The target is a bacterial DUF433 domain-containing protein.

Target sequence: MSNAVKTDHPHIVRREGVCGGEPIVDGLRVAVRHVATLHRLGESIPEIVDSLGITEAQVFHSLSYYFDHQDEIDSLIAQEEQAHAEYPGT

Starting minibinder sequence: SLEEDLEKLSPSDRELARKIIELIKEFAKRSKNYSVVKEVFEIIEQADSPKAVYRQARDLFQEGGLMDLWVDFQKEINKARKEIEANQ

The predicted pose of the binder on its target:
Amino acid sequence: MSNAVKTDHPHIVRREGVCGGEPIVDGLRVAVRHVATLHRLGESIPEIVDSLGITEAQVFHSLSYYFDHQDEIDSLIAQEEQAHAEYPGT
Amino acid sequence: SLEEDLEKLSPSDRELARKIIELIKEFAKRSKNYSVVKEVFEIIEQADSPKAVYRQARDLFQEGGLMDLWVDFQKEINKARKEIEANQ
Repeated sequence: MSNAVKTDHPHIVRREGVCGGEPIVDGLRVAVRHVATLHRLGESIPEIVDSLGITEAQVFHSLSYYFDHQDEIDSLIAQEEQAHAEYPGT
Repeated sequence: SLEEDLEKLSPSDRELARKIIELIKEFAKRSKNYSVVKEVFEIIEQADSPKAVYRQARDLFQEGGLMDLWVDFQKEINKARKEIEANQ
């Protein structure tokens, strides 16, 4: 098992081989980027909890990281959106 | 059965639940992983409610490293939900 590398936020870590090494919720395969994407779409905290199957605390930790690192996370969102443009849906 | 539970919902809730199940199948196919597709169909066959399908598919996608696809699916649900609300 790879070791988690702590970030400057509690419960947000990086782990080799999980979500490409992006900031994730510790112990899960859920990235801060996933939470931030749903937040930008207008989902409330309870909606994000239900959408991703994580706790309210985990949502808050992820959003805390996001607001402290918006350039990083917004860049990751944009990279993922560009990948979708190569395979547009109908 | 899943169909019996769907019929208990209001018409708009049933419409959304059916769309969600269709999208889950579609996004499983986009994974290009036959095991994931097979497991989704088994979940749908065995589930007693649309909520059970949704929650079990969510767990399957996370364990499979497919959360990018799961978030894309959530974007489509948000779109469908807003369209249903706009027509009320």

Every structure and outcome described here was computed, and none comes from an experimental measurement.

## Design 1: Gln74Tyr

The first substitution, Gln74Tyr in helix 5 of the binder, reduced predicted binding relative to the starting sequence. Glutamine had rested against target Ser51 and hydrogen-bonded to it. Tyrosine still touched Ser51 and also reached target Leu38 and Glu43, with its hydrogen bond now going to Glu43. Meanwhile, binder Tyr54 switched its hydrogen bond from the backbone of target Asp50 to that of Ser51, hinting that the large ring required some rearrangement. The starting sequence remained the template, the best design so far and the basis for the next substitution.

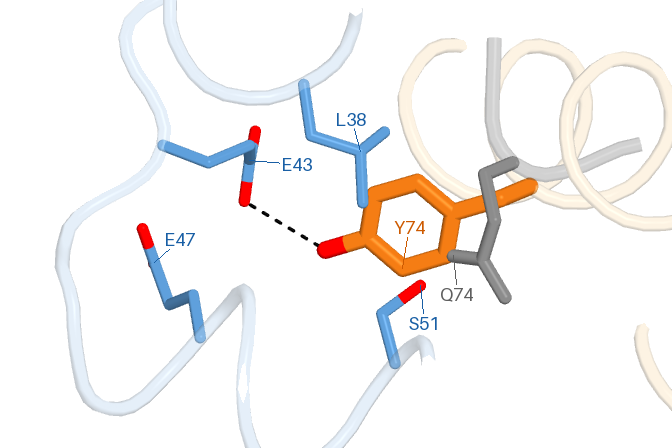
Gln74Tyr, with the old side chain in gray, the new one in orange, and target Leu38, Glu43, Glu47 and Ser51 in blue. Each close-up shows one of several predicted models, with close polar atoms joined by dashes; the text counts only contacts that most of the models share.

## Design 2: Asn78Tyr

With Asn78Tyr, a turn farther along helix 5, predicted binding was essentially unchanged. Asparagine had made no lasting contact with the target. Tyrosine settled against target Leu41, but binder Lys75 lost its own contact with that leucine, so the gain and loss may have cancelled out. The template stayed as it was.

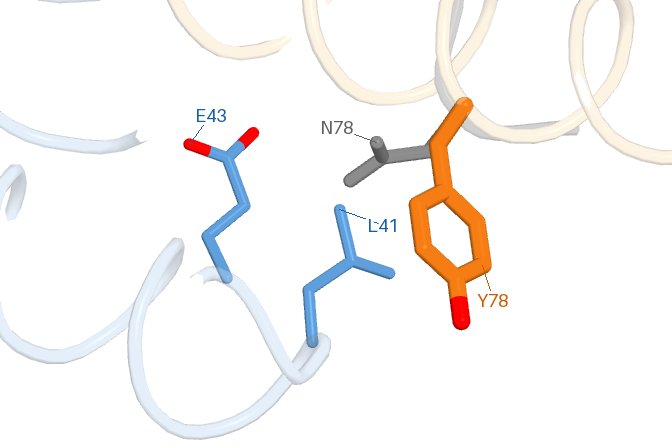
Asn78Tyr beside target Leu41 and Glu43.

## Design 3: Asn78His

Asn78His improved predicted binding. Where asparagine had lacked a steady partner, histidine lay against target Glu43 and formed a hydrogen bond with it. An imidazole NH is a good donor for a carboxylate, and this pairing apparently outweighed the loss of binder Tyr54's bond to the target Asp50 backbone and of binder Lys75's contact with target Leu41. This design became the template, carrying His78 forward.

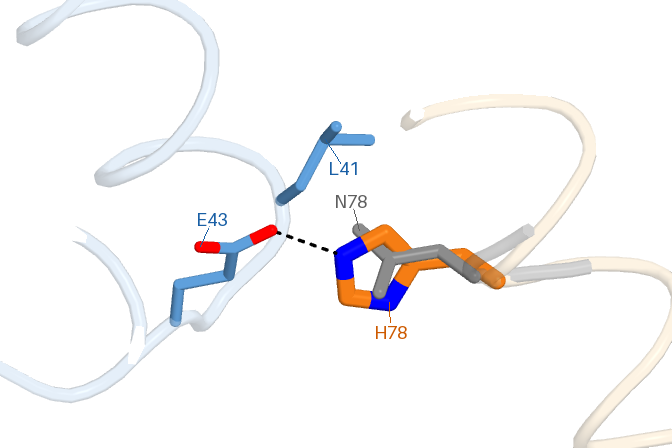
Asn78His beside target Leu41 and Glu43.

## Design 4: Asp68Tyr

Predicted binding was greatly reduced by Asp68Tyr, also in helix 5. The aspartate had formed a salt bridge with target Arg33 and a hydrogen bond with target His34. Tyrosine made neither and only grazed target His34, Glu80 and His84. A bulky, neutral ring seems a poor replacement for a compact negative charge next to that arginine.

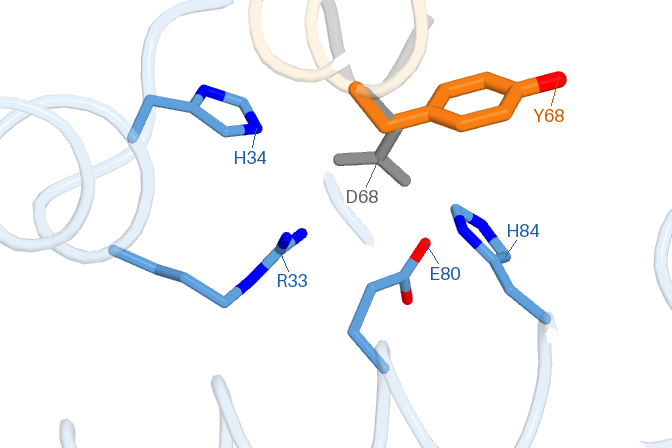
Asp68Tyr with target Arg33, His34, Glu80 and His84.

## Design 5: Val71Asn

Val71Asn sharply reduced predicted binding. In the template, this helix 5 valine nestled against His34 and Thr37 on a target helix. The variant could not be placed on the target with confidence, so its contacts are unknown. Asparagine is close to valine in size, which points to polarity as the likely problem: burying an amide is costly unless it finds hydrogen-bond partners.

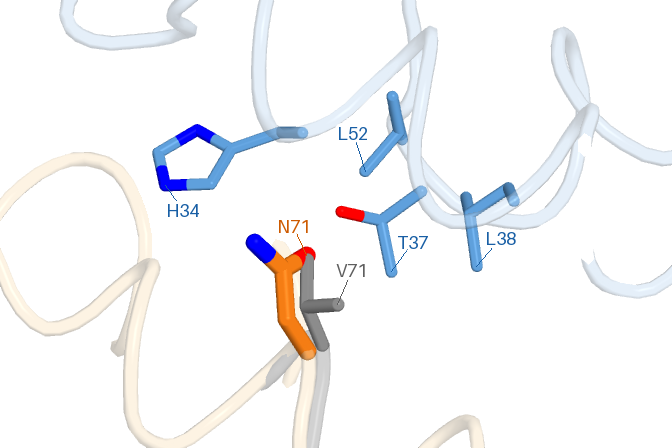
Val71Asn, with the variant laid onto the template's pose beside target His34, Thr37, Leu38 and Leu52.

## Design 6: Asp68Pro

Asp68Pro left predicted binding much reduced, and no reliable binding arrangement emerged. Proline cannot reproduce aspartate's salt bridge to target Arg33 or its side-chain hydrogen bond to target His34. It also lacks a backbone NH and may have disturbed helix 5, although the loss of the carboxylate is the simplest explanation covering both proline and tyrosine.

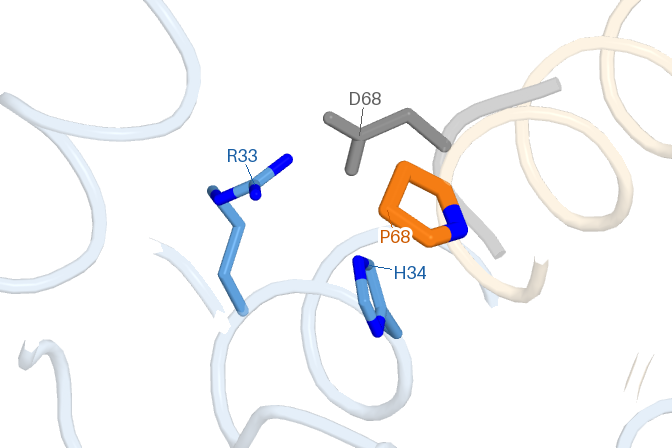
Asp68Pro with target Arg33 and His34.

## Design 7: Arg58Tyr

In helix 4 of the binder, Arg58Tyr reduced predicted binding by a wide margin. Arginine had stretched along target Leu52 and Gly53 and hydrogen-bonded to the backbone of target Asp50. The position of the tyrosine variant on the target was too uncertain to interpret. A rigid ring probably could not imitate a flexible, positively charged side chain reaching for a backbone carbonyl near the end of a target helix.

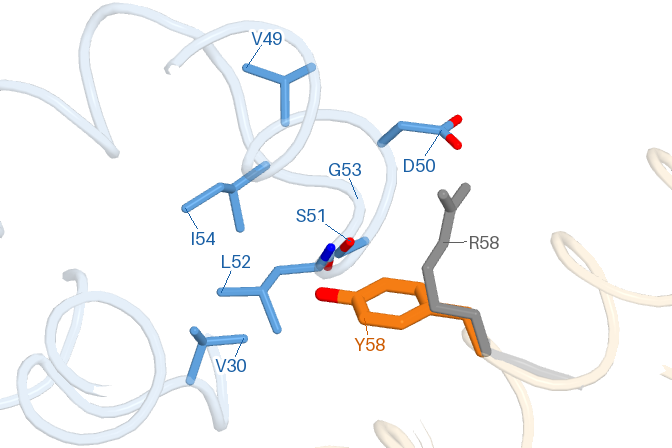
Arg58Tyr, with the variant superimposed on the template's pose among target Val30, Val49, Asp50, Ser51, Leu52, Gly53 and Ile54.

## Design 8: Gln74Tyr

Gln74Tyr, this time on the template containing His78, again reduced predicted binding. Tyrosine kept glutamine's contacts with target Leu38 and Ser51 but exchanged the Ser51 hydrogen bond for one to target Glu43. Binder Tyr54 gained contact with Ser51, including a backbone hydrogen bond, and binder Val71 reached Leu38. However, binder His78 no longer lay against Glu43. The added contacts brought no net benefit, perhaps because the ring crowded this part of the interface.

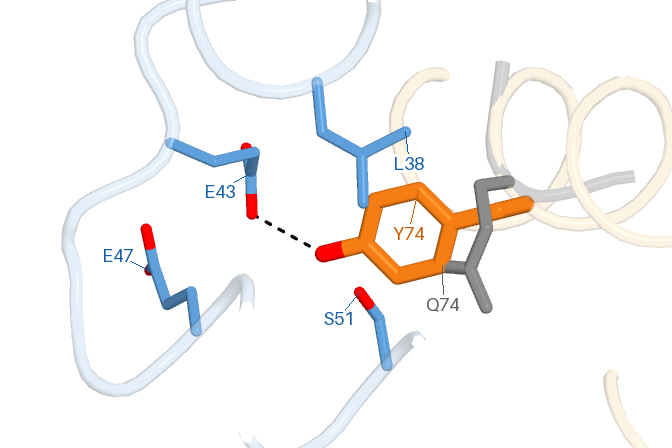
Gln74Tyr with target Leu38, Glu43, Glu47 and Ser51.

## Design 9: Ile84Phe

Predicted binding stayed about the same with Ile84Phe. This binder position lies toward the far end of helix 5, where neither isoleucine nor phenylalanine kept in contact with the target. Exchanging hydrophobic side chains away from the interface seemed to matter little, and the substitution was not retained.

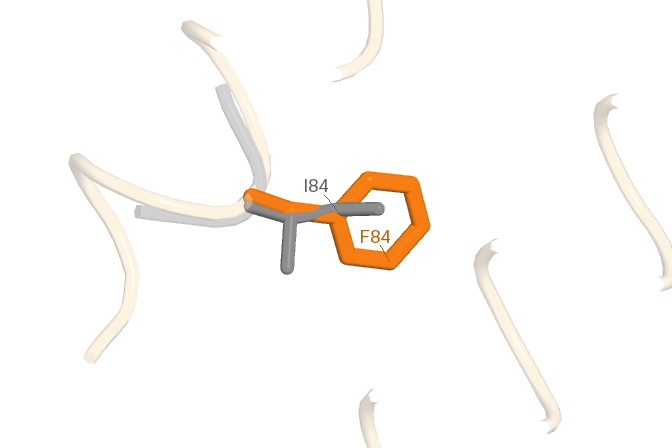
Ile84Phe in the binder, with no target residue near enough to draw.

## Design 10: Trp70Glu

Trp70Glu strongly reduced predicted binding. From helix 5, tryptophan had hydrogen-bonded to the backbone of target Ser51, whereas the glutamate variant gave no trustworthy model of the complex. A carboxylate cannot stand in for the indole NH as a donor, and its charge would be poorly suited to a nearby carbonyl oxygen. Losing the large ring may also have loosened the binder's own packing.

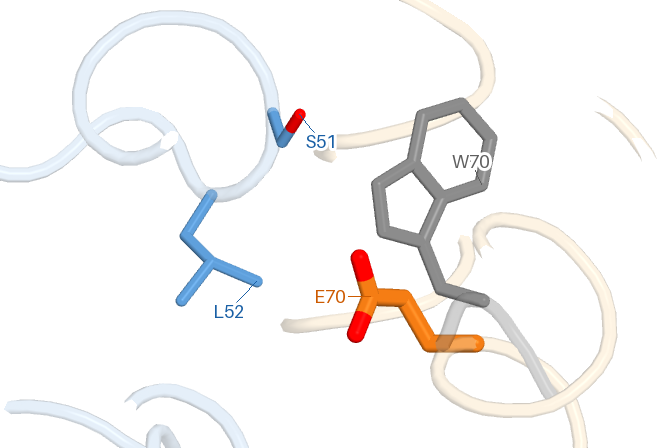
Trp70Glu, with the variant overlaid on the template's pose next to target Ser51 and Leu52.

## Design 11: Gln62Met

After Gln62Met in helix 4, predicted binding was greatly reduced. Glutamine had engaged a target loop, hydrogen-bonding to the backbone of Arg29 and leaning on Val30. Methionine merely brushed target Arg29, Val30 and Leu52. It has a similar reach but no amide, suggesting that the hydrogen bond had helped hold this side chain against the loop.

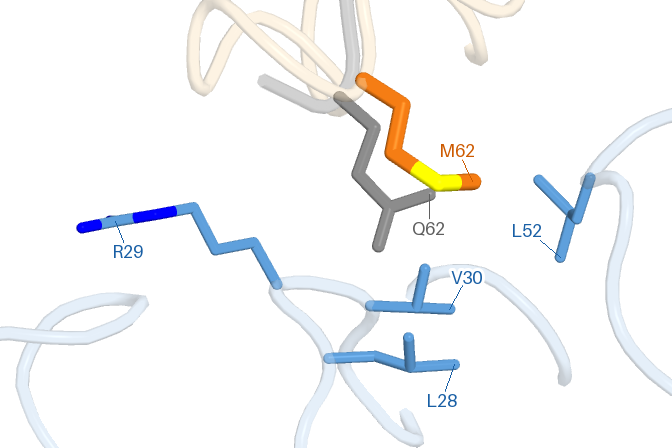
Gln62Met with target Leu28, Arg29, Val30 and Leu52.

## Design 12: Arg58Met

Arg58Met reduced predicted binding severely. Methionine preserved arginine's contacts with target Leu52 and Gly53 but could not keep the hydrogen bond to the target Asp50 backbone. Farther away, binder His78 lost both its hydrogen bond and its packing with target Glu43. Together with the tyrosine result, this suggests that position 58 depended on arginine's charged, hydrogen-bonding tip, and that covering the surface was not enough.

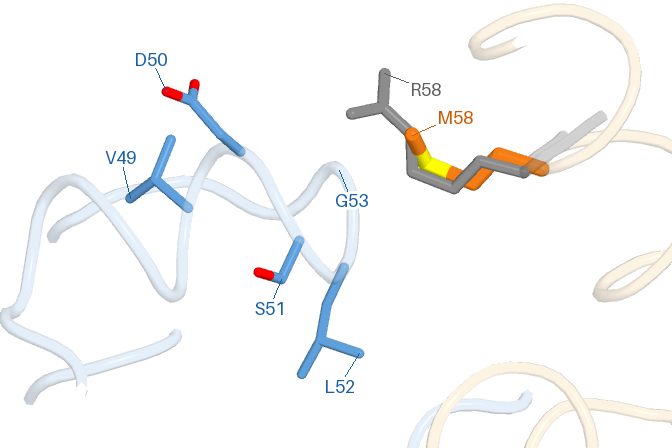
Arg58Met with target Val49, Asp50, Ser51, Leu52 and Gly53.

## Design 13: Val71Leu

Predicted binding was reduced with Val71Leu, though less than with asparagine at this position. Leucine maintained valine's contacts with target His34 and Thr37 and extended to target Leu38, so the contacts alone do not explain the decline. One possibility is that the site needed a side chain both nonpolar and compact, with leucine too large for a comfortable fit.

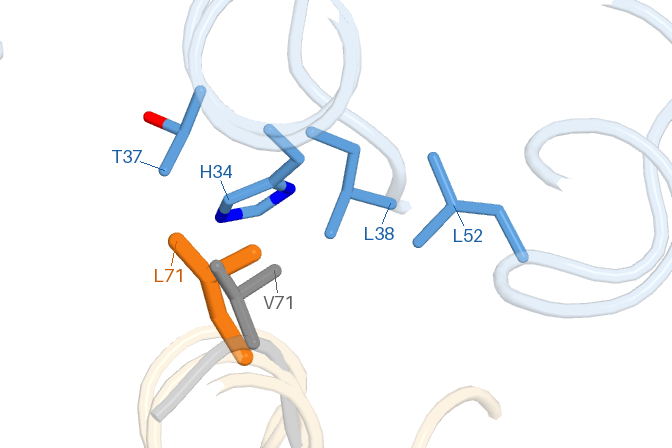
Val71Leu with target His34, Thr37, Leu38 and Leu52.

## Design 14: Gln62Asn

Shortening the side chain through Gln62Asn reduced predicted binding. Asparagine retained the amide but lost the hydrogen bond to the target Arg29 backbone, making only glancing contact with Arg29 and Val30. With one methylene fewer than glutamine, it probably fell short of the loop.

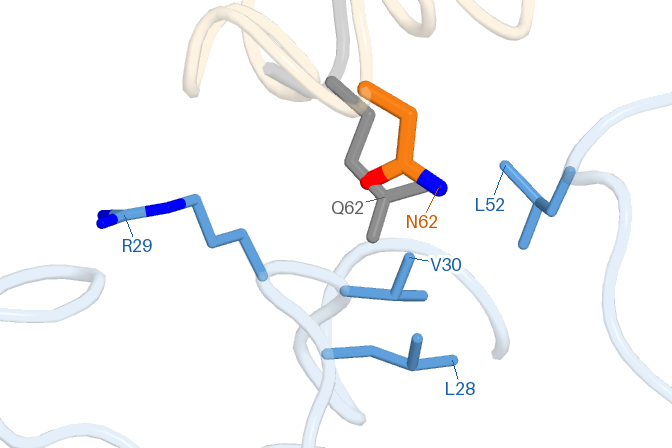
Gln62Asn with target Leu28, Arg29, Val30 and Leu52.

## Design 15: Gln74Val

With Gln74Val, predicted binding was improved. Valine sat against target Leu38 and Ser51, as glutamine had, while giving up the hydrogen bond to Ser51. That bond was evidently dispensable. A small nonpolar side chain may suit the surface beside Leu38, avoiding both the cost of pulling a flexible amide out of water and the bulk of tyrosine. Val74 joined His78 in the new template.

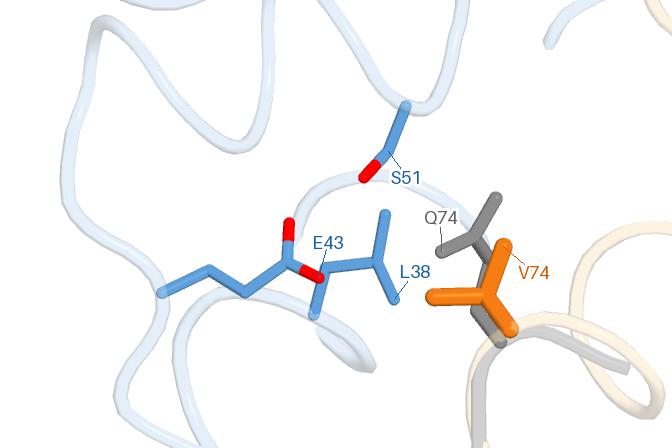
Gln74Val with target Leu38, Glu43 and Ser51.

## Design 16: Tyr54Phe

Tyr54Phe, which removed a hydroxyl group from a helix 4 side chain, improved predicted binding. Both rings rested on target Ser51, so the contacts offer no direct explanation. Tyrosine had hydrogen-bonded to the target backbone in the starting design but no longer did so in this template, and phenylalanine may have supplied the same packing without burying an unpartnered hydroxyl. The template now carried Phe54, Val74 and His78.

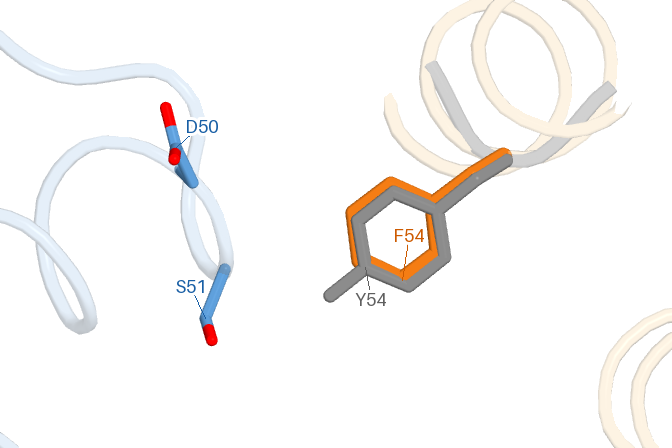
Tyr54Phe with target Asp50 and Ser51.

## Design 17: Phe73Leu

Phe73Leu made no appreciable difference to predicted binding. Although it is next to binder Val74 in helix 5, position 73 had no persistent target contact with either side chain. Leucine presumably filled the ring's hydrophobic role within the binder well enough. The template kept Phe73.

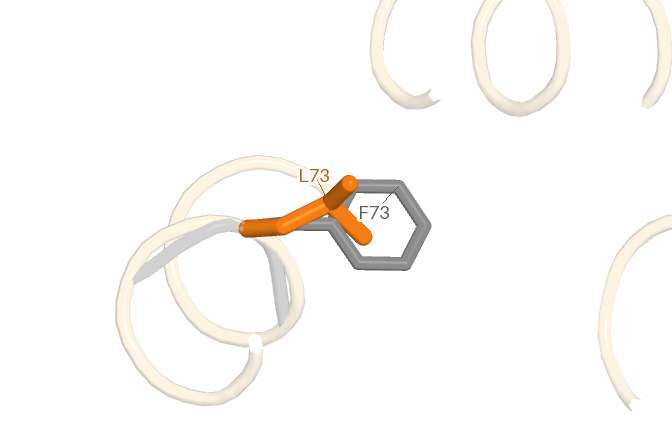
Phe73Leu in the binder, with no target residue close enough to show.

## Design 18: Val36Ser

Val36Ser, in helix 3 of the binder, greatly reduced predicted binding. Neither valine nor serine steadily touched the target, and the only interface loss was the contact that binder His78 had by now made with target Leu41. That hardly accounts for so large an effect. A small polar residue may have weakened the internal packing that positions the binding helices.

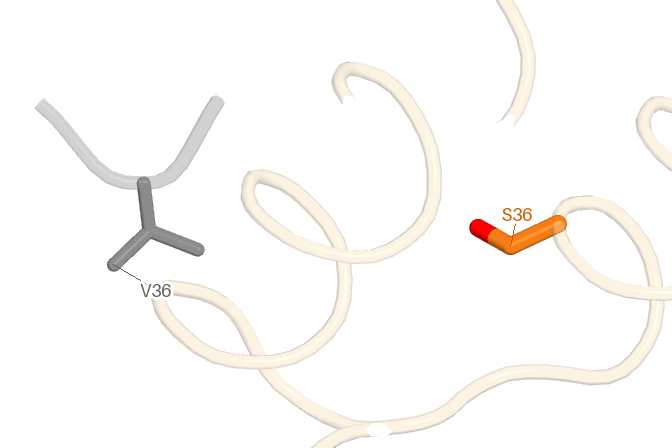
Val36Ser, with the template binder laid onto the variant's pose and no target residue near enough to draw.

## Design 19: Gln62Leu

Gln62Leu reduced predicted binding. Glutamine had contacted target Arg29 and Val30 and bonded to the Arg29 backbone, while leucine only skimmed Val30. Methionine, asparagine and leucine all lost that bond, which suggests a need for both glutamine's length and its amide. The contacts do not reveal why methionine had the largest effect.

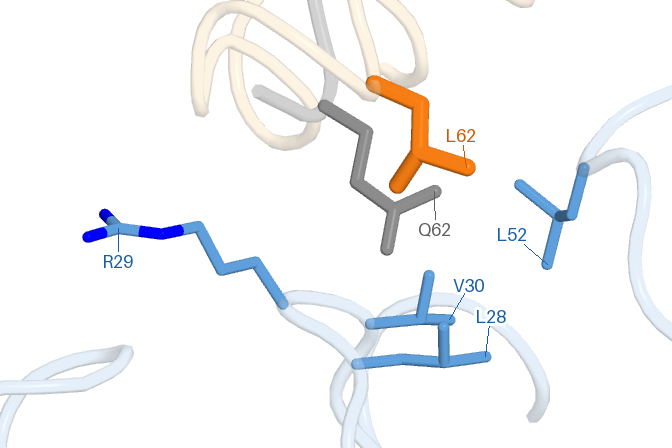
Gln62Leu with target Leu28, Arg29, Val30 and Leu52.

## What the predictions favor

The best design overall was design 16, carrying Tyr54Phe+Gln74Val+Asn78His. Its predicted binding was greatly improved over the starting sequence, and its interface was modelled with confidence.

Final sequence: SLEEDLEKLSPSDRELARKIIELIKEFAKRSKNYSVVKEVFEIIEQADSPKAVFRQARDLFQEGGLMDLWVDFVKEIHKARKEIEANQ

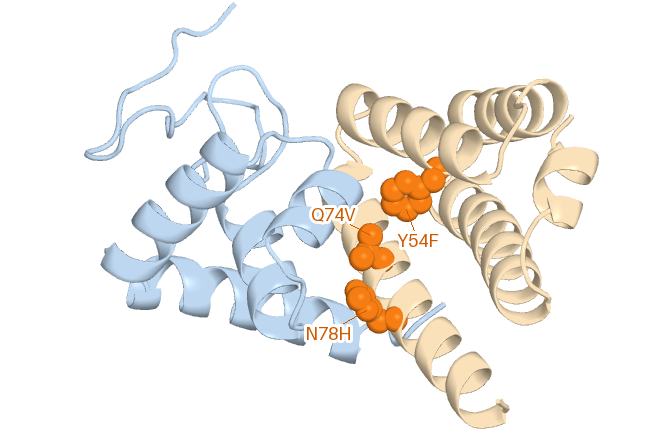
The whole final complex, with the target in pale blue, the binder in pale orange and the Tyr54Phe+Gln74Val+Asn78His side chains as orange spheres.

Against this target, the predictions favor a binder that offers well-placed hydrogen bonds to the target's backbone: binder Arg58 to target Asp50, binder Gln62 to target Arg29, and binder Trp70 to target Ser51. They also favor the negative charge of binder Asp68 beside target Arg33 and His34. Every replacement tried at these positions reduced predicted binding. At binder position 78, the preferred residue was histidine, which could hydrogen-bond to target Glu43 while resting on target Leu41.

Alongside these polar anchors, the predictions favor closely fitting nonpolar side chains: binder Val71 against target His34 and Thr37, binder Val74 against target Leu38 and Ser51, and binder Phe54 against target Ser51. They argue against a polar or larger residue at binder position 71, a bulky ring at 74, and a shorter or nonpolar side chain at 62. Away from the interface, hydrophobic exchanges at binder positions 73 and 84 were tolerated, but serine at 36 was not, so the predictions also favor keeping that position nonpolar.